# Nanobody substitutions against a Bacillota sugar acetyltransferase

The target is a NeuD/PglB/VioB family sugar acetyltransferase from Bacillota.

Target sequence: MKDLIIVGAGGFGRELLSYALDIERGGMVEWKVKGFINDILGALDNYEINYPILGPINGHIVQENAVYICAIGDSKARLSIGRELQLKGAKFINLIHSSVTIRERIEMGVGNIFCPYSGVNPDVKFGDFVLVNGGSWFGHDCIIEDGVTVSSNCDITGNCILEEGVFLGTRSVIIPKRKIGKYAKISAGAVVFTHVKPERTMIGNPAKILK

Starting nanobody, numbered sequentially: QVQLQESGGGLVQAGGSLRLSCAASERISRLQTVGWFRQGPGKEREFAAAINILAGKIYYADSVKGRFTISRDNDKNTVYLQMNSLKPDDTAVYYCAATRYYSKSRNIDESDMDYWGQGTQVTVSS

This is the structural model for those sequences.
Amino acid sequence: MKDLIIVGAGGFGRELLSYALDIERGGMVEWKVKGFINDILGALDNYEINYPILGPINGHIVQENAVYICAIGDSKARLSIGRELQLKGAKFINLIHSSVTIRERIEMGVGNIFCPYSGVNPDVKFGDFVLVNGGSWFGHDCIIEDGVTVSSNCDITGNCILEEGVFLGTRSVIIPKRKIGKYAKISAGAVVFTHVKPERTMIGNPAKILK
Amino acid sequence: QVQLQESGGGLVQAGGSLRLSCAASERISRLQTVGWFRQGPGKEREFAAAINILAGKIYYADSVKGRFTISRDNDKNTVYLQMNSLKPDDTAVYYCAATRYYSKSRNIDESDMDYWGQGTQVTVSS
């Protein structure tokens, strides 16, 4: 039985605690929640949470009997913090809420988060440190690279490629066979009909370059 | 086609321990569930233990819960079954099995498995 340490104790850290406890109550897993690491040590003081902040992220000494999940919303920060901890020997899990639908032949790395009622159709590949918020769905044959953030209720249709660090705002839609370039941002509610170059911000329906 | 190779079987006295290994011919991260089934003399093959590789969820048959521990090493493409407090009733051929399909069922069934190893004999003497 491994100790699960949640990296980050902000609002999303508290959400992940809730999901992790659902998973524990739903059956036996490799781990049990131990607590958080967070650079703001008082971050939980105003909440009735029976799990401690064990220490800061900065300078954390990786524990031998621990596994980790990174609850940092920002793509660059999540990927950076996750990779730094991995270099120190931290082992990351995938945290997949019990309500998530996963179809056949899915591949994924580590550190990925799937929030409630999201879903994955067949033959999708995920990298590391991908964050999928609630209600979002992937069509068949998608490729989702490291550090991608998908906000709630997004529709990613078949054969899409979301490159490293892409951010999809809530209720955004990507039509089939589109590539979204590294660190591009798709604003909330946008409907994307085109390929998107790296680092662009897209807005609207049909989505156009904002900047 | 995934190939599964078991090892670690043998003869052990009651109360003893054995560790079984299942080596996969591809990365186990490409499988969703890997587990162990066993067939005792004159019995039907039955579920023993499984792990979902993606989510880390673990399943045990009631007959082995608390005595057997399933684990994995993704770097070695290997799943392990640590068997402690062995009883003569644990005497069986132990089969590694795997599937690429996710099941939300509380029970792991033989029909859910797509790939099977050749089996390894475990014999527990009185």

All structures here are computed, so every effect on binding is a prediction rather than a measurement.

## CDR2 and CDR1 near target M28–E30 and M108

Trial 1 puts G56D into the binder's CDR2, and the design ranks far lower than the start. G56 makes a backbone-to-backbone hydrogen bond with target E30, while the variant has no reliably modelled binding position. Aspartate adds bulk and a negative charge beside a glutamate, and either could be the problem. Glycine stays.

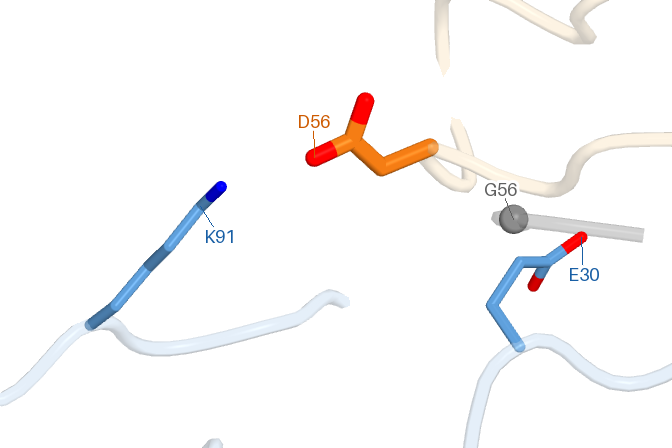
G56D near target E30 and K91, with the old side chain in gray, the new one in orange and the target's residues in blue. Dashes in these pictures mark polar contacts in a single prediction; the discussion ignores those that don't recur across predictions.

Trial 2 combines S29T in CDR1 with I51F in CDR2, and it ranks far lower. Binder S29 only grazes target M108, as I51 does target E30, yet the variant's placement becomes uncertain. Both new side chains are larger, so crowding is plausible, but such faint contacts don't show which is responsible. Neither is kept.

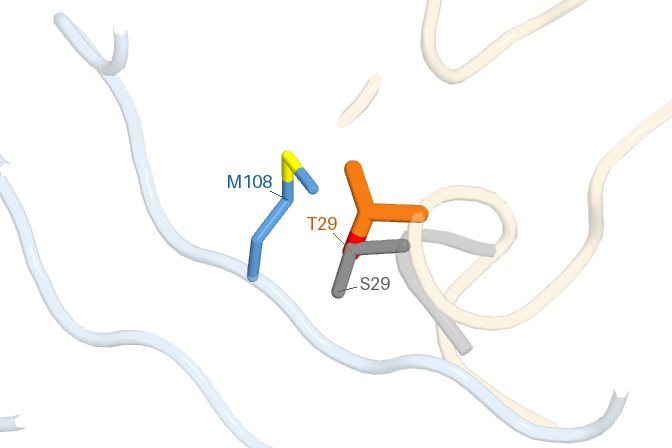
S29T beside target M108.

With I58T, trial 3 also falls far below the start. Binder I58 forms a backbone hydrogen bond with target M28 and rests against M28, V29 and E30. Threonine keeps the branched shape but is smaller and polar, and no dependable complex emerges. This patch probably needs more hydrophobic cover than threonine offers, so the substitution is dropped.

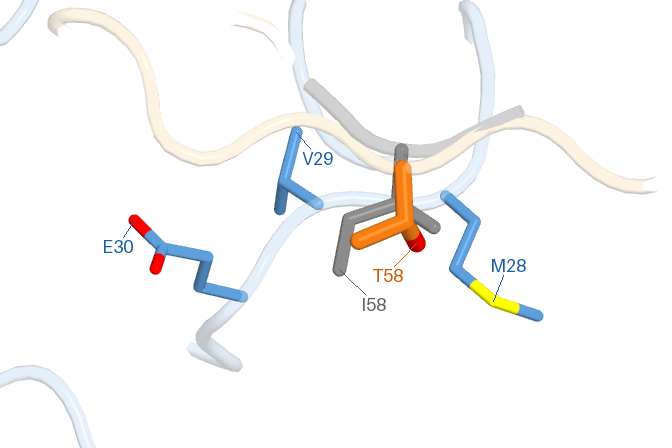
I58T with target M28, V29 and E30, the variant laid onto the earlier design's pose.

Trial 4 tries K57L in CDR2 and ranks higher. The lysine only brushes target G26, M28 and V29, whereas leucine settles against V29, which binder I58 stops touching. An uncharged, hydrophobic side chain is likely a better partner for valine. This becomes the best design so far.

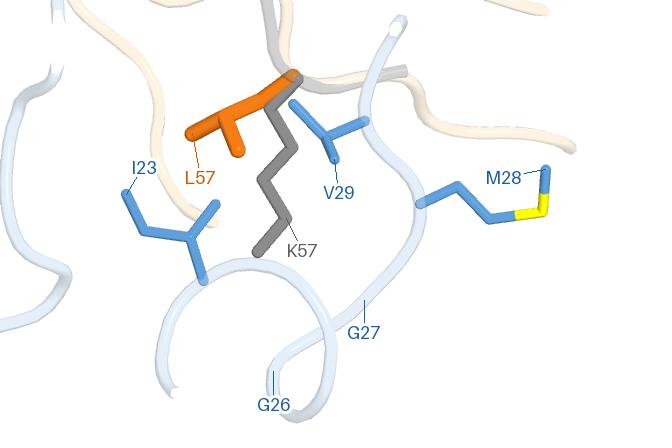
K57L with target I23, G26, G27, M28 and V29.

## CDR2 and its partners across the interface

In trial 5, I51T and Y101F in CDR3 together rank far lower. In the best design so far, binder I51 leans on target E30 and Y101 on target E104, but the variant cannot be placed with confidence. One substitution makes a hydrophobic residue polar and the other removes a hydroxyl beside an acid. Their effects can't be separated, and both are discarded.

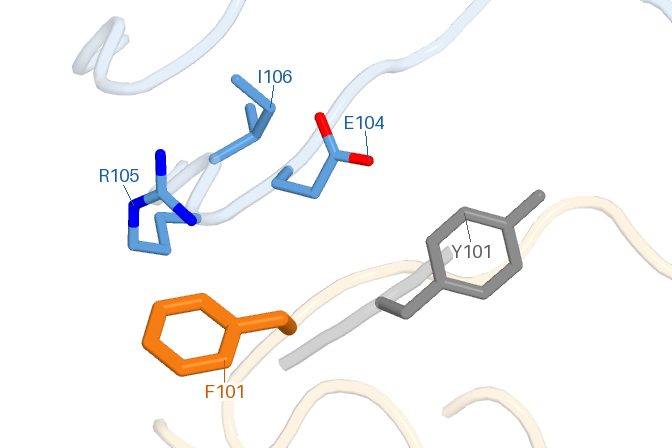
Y101F with target E104, R105 and I106.

L54V, in CDR2, ranks lower in trial 6. Binder L54 touches target M108 and hydrogen-bonds through its backbone to target N94, and valine keeps only the M108 contact. Binder I58 regains target V29, but A55 loses target I96 and R100 loses its backbone bond to target R105. The shorter side chain may seat the binder differently, so leucine remains.

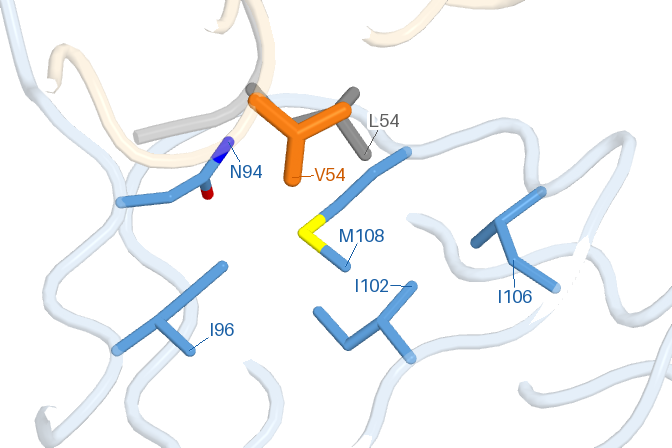
L54V among target N94, I96, I102, I106 and M108.

Trial 7 pairs I28L in CDR1 with I58L, and the result ranks higher. Binder position 28 has no lasting contact with the target either way. L58 keeps the backbone bond to target M28 and the contacts with M28 and E30, and it also reaches V29. Leucine's shape may cover this stretch better, though an indirect effect of I28L is possible. Both join the best design so far.

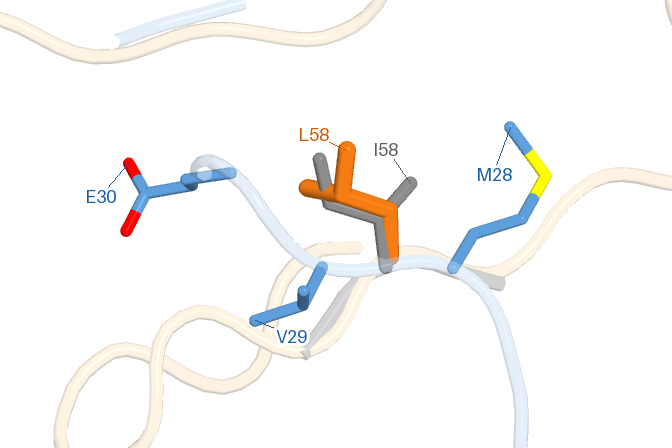
I58L against target M28, V29 and E30.

For trial 8, L58Y plus Y101N gives a far lower rank. Y58 retains the backbone bond to target M28 but no longer lies against that residue, while N101 still touches target E104. Binder I51 and G56 lose their hold on target E30, and A55 loses target I96. The losses cluster in CDR2, suggesting that the ring displaces the loop, although Y101N may contribute. Neither is carried forward.

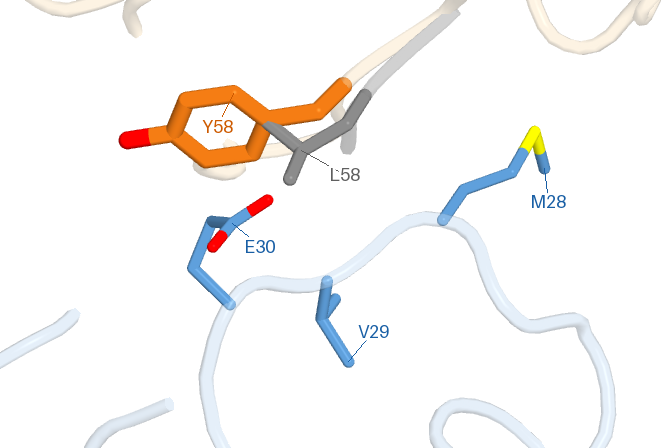
L58Y with target M28, V29 and E30.

Trial 9 makes L54F, G56L and Y102M, and ranks far lower. F54 trades target I106 and M108 for V110 and a backbone bond to N94. L56 keeps the E30 backbone bond and presses against target E30, W31, V67 and I93. In CDR3, M102 extends from target I102 to I96 and I106, bonding to the I106 backbone.

The binder shifts as a whole. Its Y101 gains target R105 and I106 and its K104 gains E104, while its R30, A55 and L57 lose E107, I96 and V29, respectively. The extra bulk in CDR2 may force a poorer fit despite the new contacts. All three substitutions are dropped.

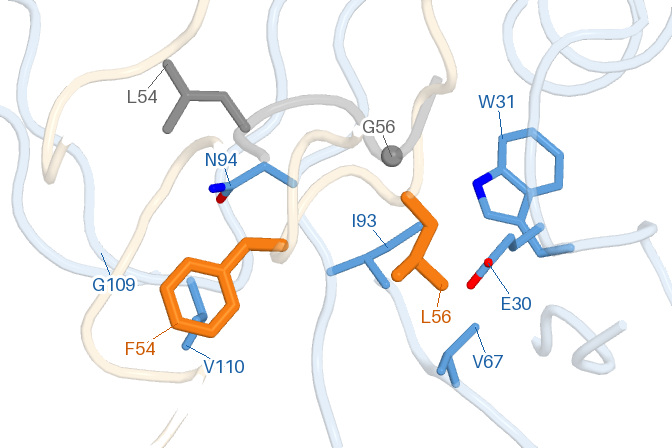
G56L and L54F with target E30, W31, V67, I93, N94, G109 and V110.

## CDR1 along target I102–G109

R30Y with Q32W ranks far lower in trial 10. Binder R30 forms a salt bridge with target E107, which tyrosine can touch but cannot pair with by charge. Binder Q32 hydrogen-bonds to the target I106 backbone, whereas tryptophan just lies against I102 and I106. Binder A55 also loses target I96, and R100 and K104 lose their bonds to the backbones of target R105 and S98. Bulk seems a poor exchange for these polar interactions, and both original residues stay.

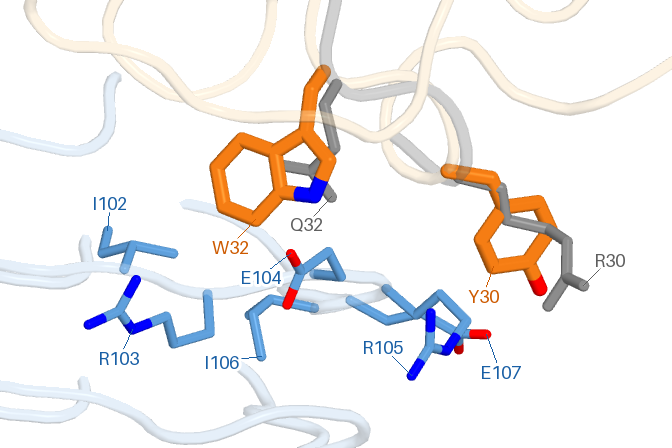
Q32W and R30Y along target I102 through E107.

Trial 11, Q32L with Y102S, ranks lower. Leucine cannot make glutamine's side-chain hydrogen bond to target I106 and only skims R103, R105 and I106. Serine gives up tyrosine's close contact with target I102, making only faint contact with it and R103, and binder K104 loses its bond to target S98. Either substitution could account for the drop, and the pair is set aside.

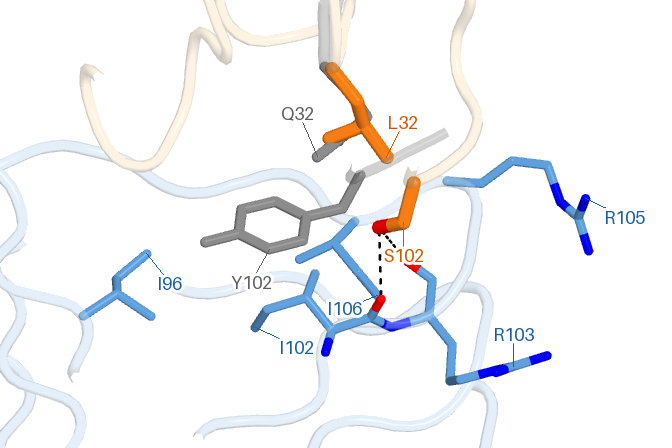
Q32L and Y102S with target I96, I102, R103, R105 and I106.

Trial 12 brings in S29G, T33V and Y101R, and the design ranks higher. S29 only grazes target I106, E107 and M108, but G29 makes a backbone-to-backbone hydrogen bond with M108, perhaps because glycine lets the chains approach more closely. Binder position 33 has no stable target contact before or after. R101 touches target E104 as tyrosine did, and its charge may help, though no salt bridge appears.

Meanwhile, binder Q32 moves its hydrogen bond from target I106 to the R103 backbone, and A55 leaves target I96. No substitution can take sole credit, and all three enter the best design so far.

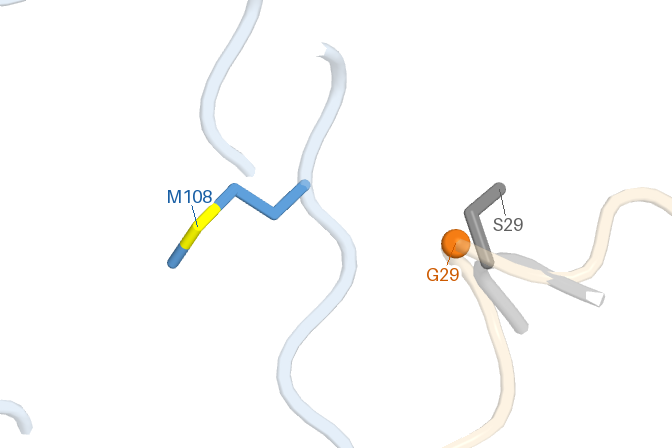
S29G next to target M108.

The rank is lower with R27D in trial 13. Binder R27 lightly touches target E107, M108 and G109, while aspartate makes no sustained contact, and the bond between binder G29 and target M108 disappears. A negative charge near E107 may push CDR1 away. Arginine is retained.

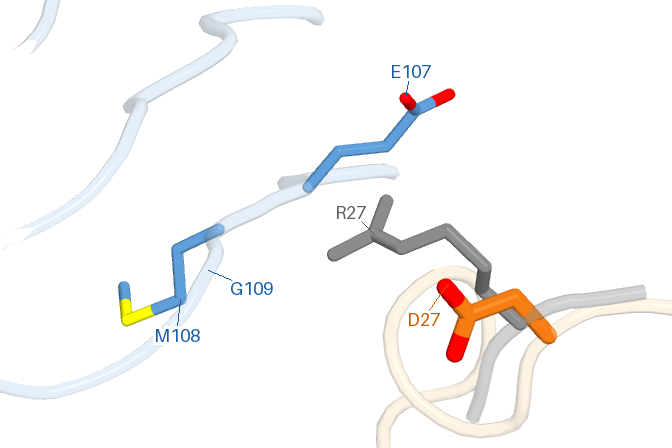
R27D near target E107, M108 and G109.

Trial 14 tests R27W and G29A, which also rank lower. Tryptophan finds no lasting partner in place of arginine's light contacts. A29 lacks the backbone bond to target M108 and only brushes I106, E107 and M108, much as serine did. A methyl group may be enough to obstruct that bond, but R27D removed it without changing position 29, so R27W could also be responsible. Neither is kept.

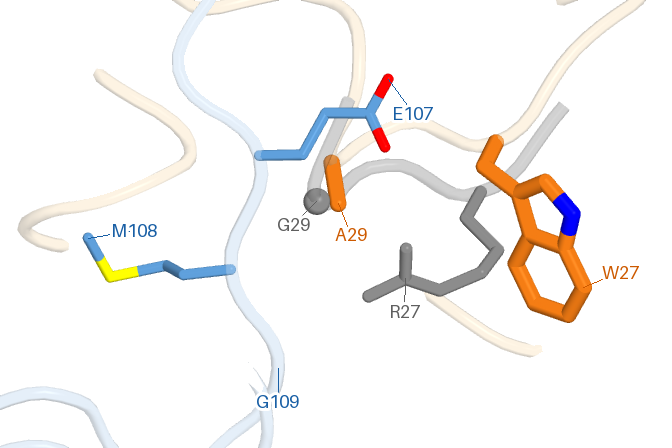
G29A and R27W with target E107, M108 and G109.

## CDR3 along target I102–R105

In trial 15, the combination of G56I, R100E and Y102I ranks far lower. Binder G56 had its backbone bond to target E30, R100 lay against target R105 and bonded to its backbone, and Y102 rested on target I102. The variant has no trustworthy modelled arrangement. Crowding at position 56 would fit the earlier trials there, and the charge reversal at 100 could add to the damage. All three are discarded.

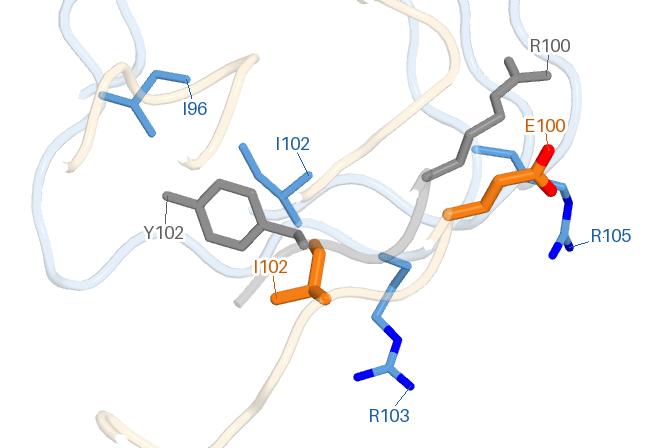
R100E and Y102I with target I96, I102, R103 and R105.

Trial 16 couples Y102S with R106P in CDR3 and ranks higher. Serine sits against target R103, where tyrosine rested on I102. Binder R106 had only a glancing contact with target G26, and proline has no steady one, though it may stiffen the loop. The contacts alone don't explain the gain. Y102S also appeared in trial 11, which suggests that Q32L caused that drop or that serine's effect depends on its neighbours. This is now the best design so far.

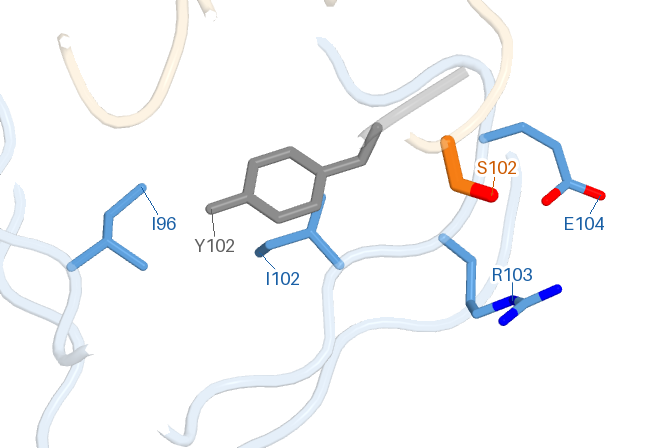
Y102S with target I96, I102, R103 and E104.

Q32N and the reversion S102Y rank lower in trial 17. The shorter amide bonds to the backbone of target I106 instead of R103, and tyrosine returns from target R103 to I102. Binder K104 gains bonds to the backbones of target S98 and V100, but R100 loses a hydrogen bond to the target R105 backbone. The exchange appears unfavorable, with neither substitution isolated, so Q32 and S102 stay.

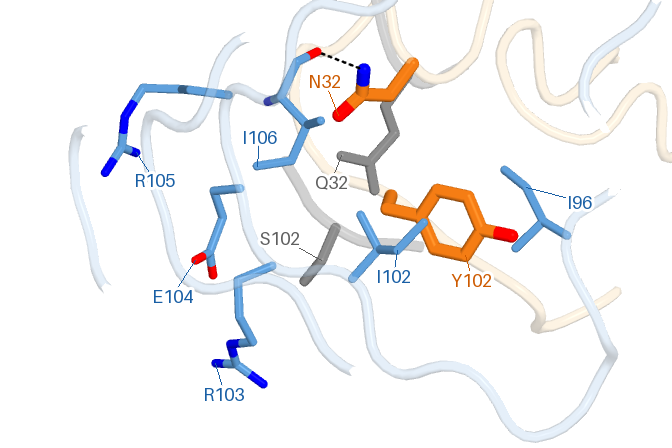
Q32N and S102Y with target I96 and I102 through I106.

## The whole interface

The best design overall comes from trial 16 and carries I28L, S29G, T33V, K57L, I58L, Y101R, Y102S and R106P. It ranks far higher than the start, and its interface is predicted with confidence.

Final nanobody: QVQLQESGGGLVQAGGSLRLSCAASERLGRLQVVGWFRQGPGKEREFAAAINILAGLLYYADSVKGRFTISRDNDKNTVYLQMNSLKPDDTAVYYCAATRRSSKSPNIDESDMDYWGQGTQVTVSS

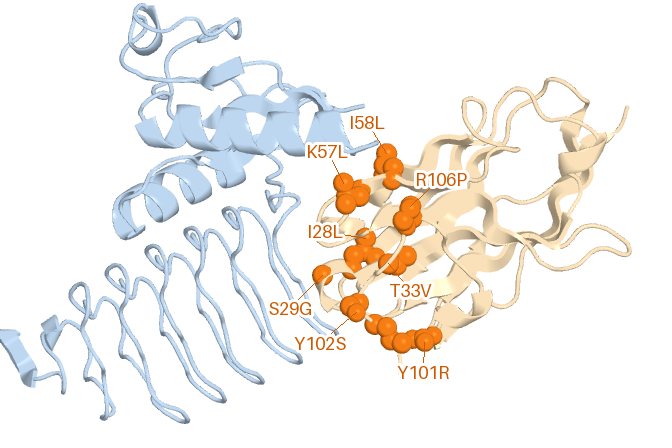
The final complex, with the target in pale blue, the binder in pale orange and the side chains that differ from the start as orange spheres.

## What this target wants from a binder

At target M28–E30, the predictions favor backbone pairing with modest hydrophobic cover. Binder G56 and L58 supply the hydrogen bonds, L57 meets V29, and L58 spans the stretch. Binder I51 rests on E30, and framework Y60 on M28. Two more framework residues add salt bridges, R72 with target E30 and D75 with target K91.

Along target R103–M108, they favor hydrogen bonds to the target backbone from binder G29, Q32 and R100, with R30 and R100 pairing by charge with E107. Binder L54 covers target I106 and M108, and the small S102 fits against target R103. R27 is worth keeping despite its light contacts.

The clearest things to avoid are acids at binder positions 27 and 56, threonine at 58 and valine at 54. Evidence from combined substitutions also argues against any side chain at 56, aromatic rings at 30, 32, 51, 54 or 58, and replacing G29 or Q32. New contacts are no guarantee of better predicted binding, especially when they cost the backbone bonds or salt bridges already in place.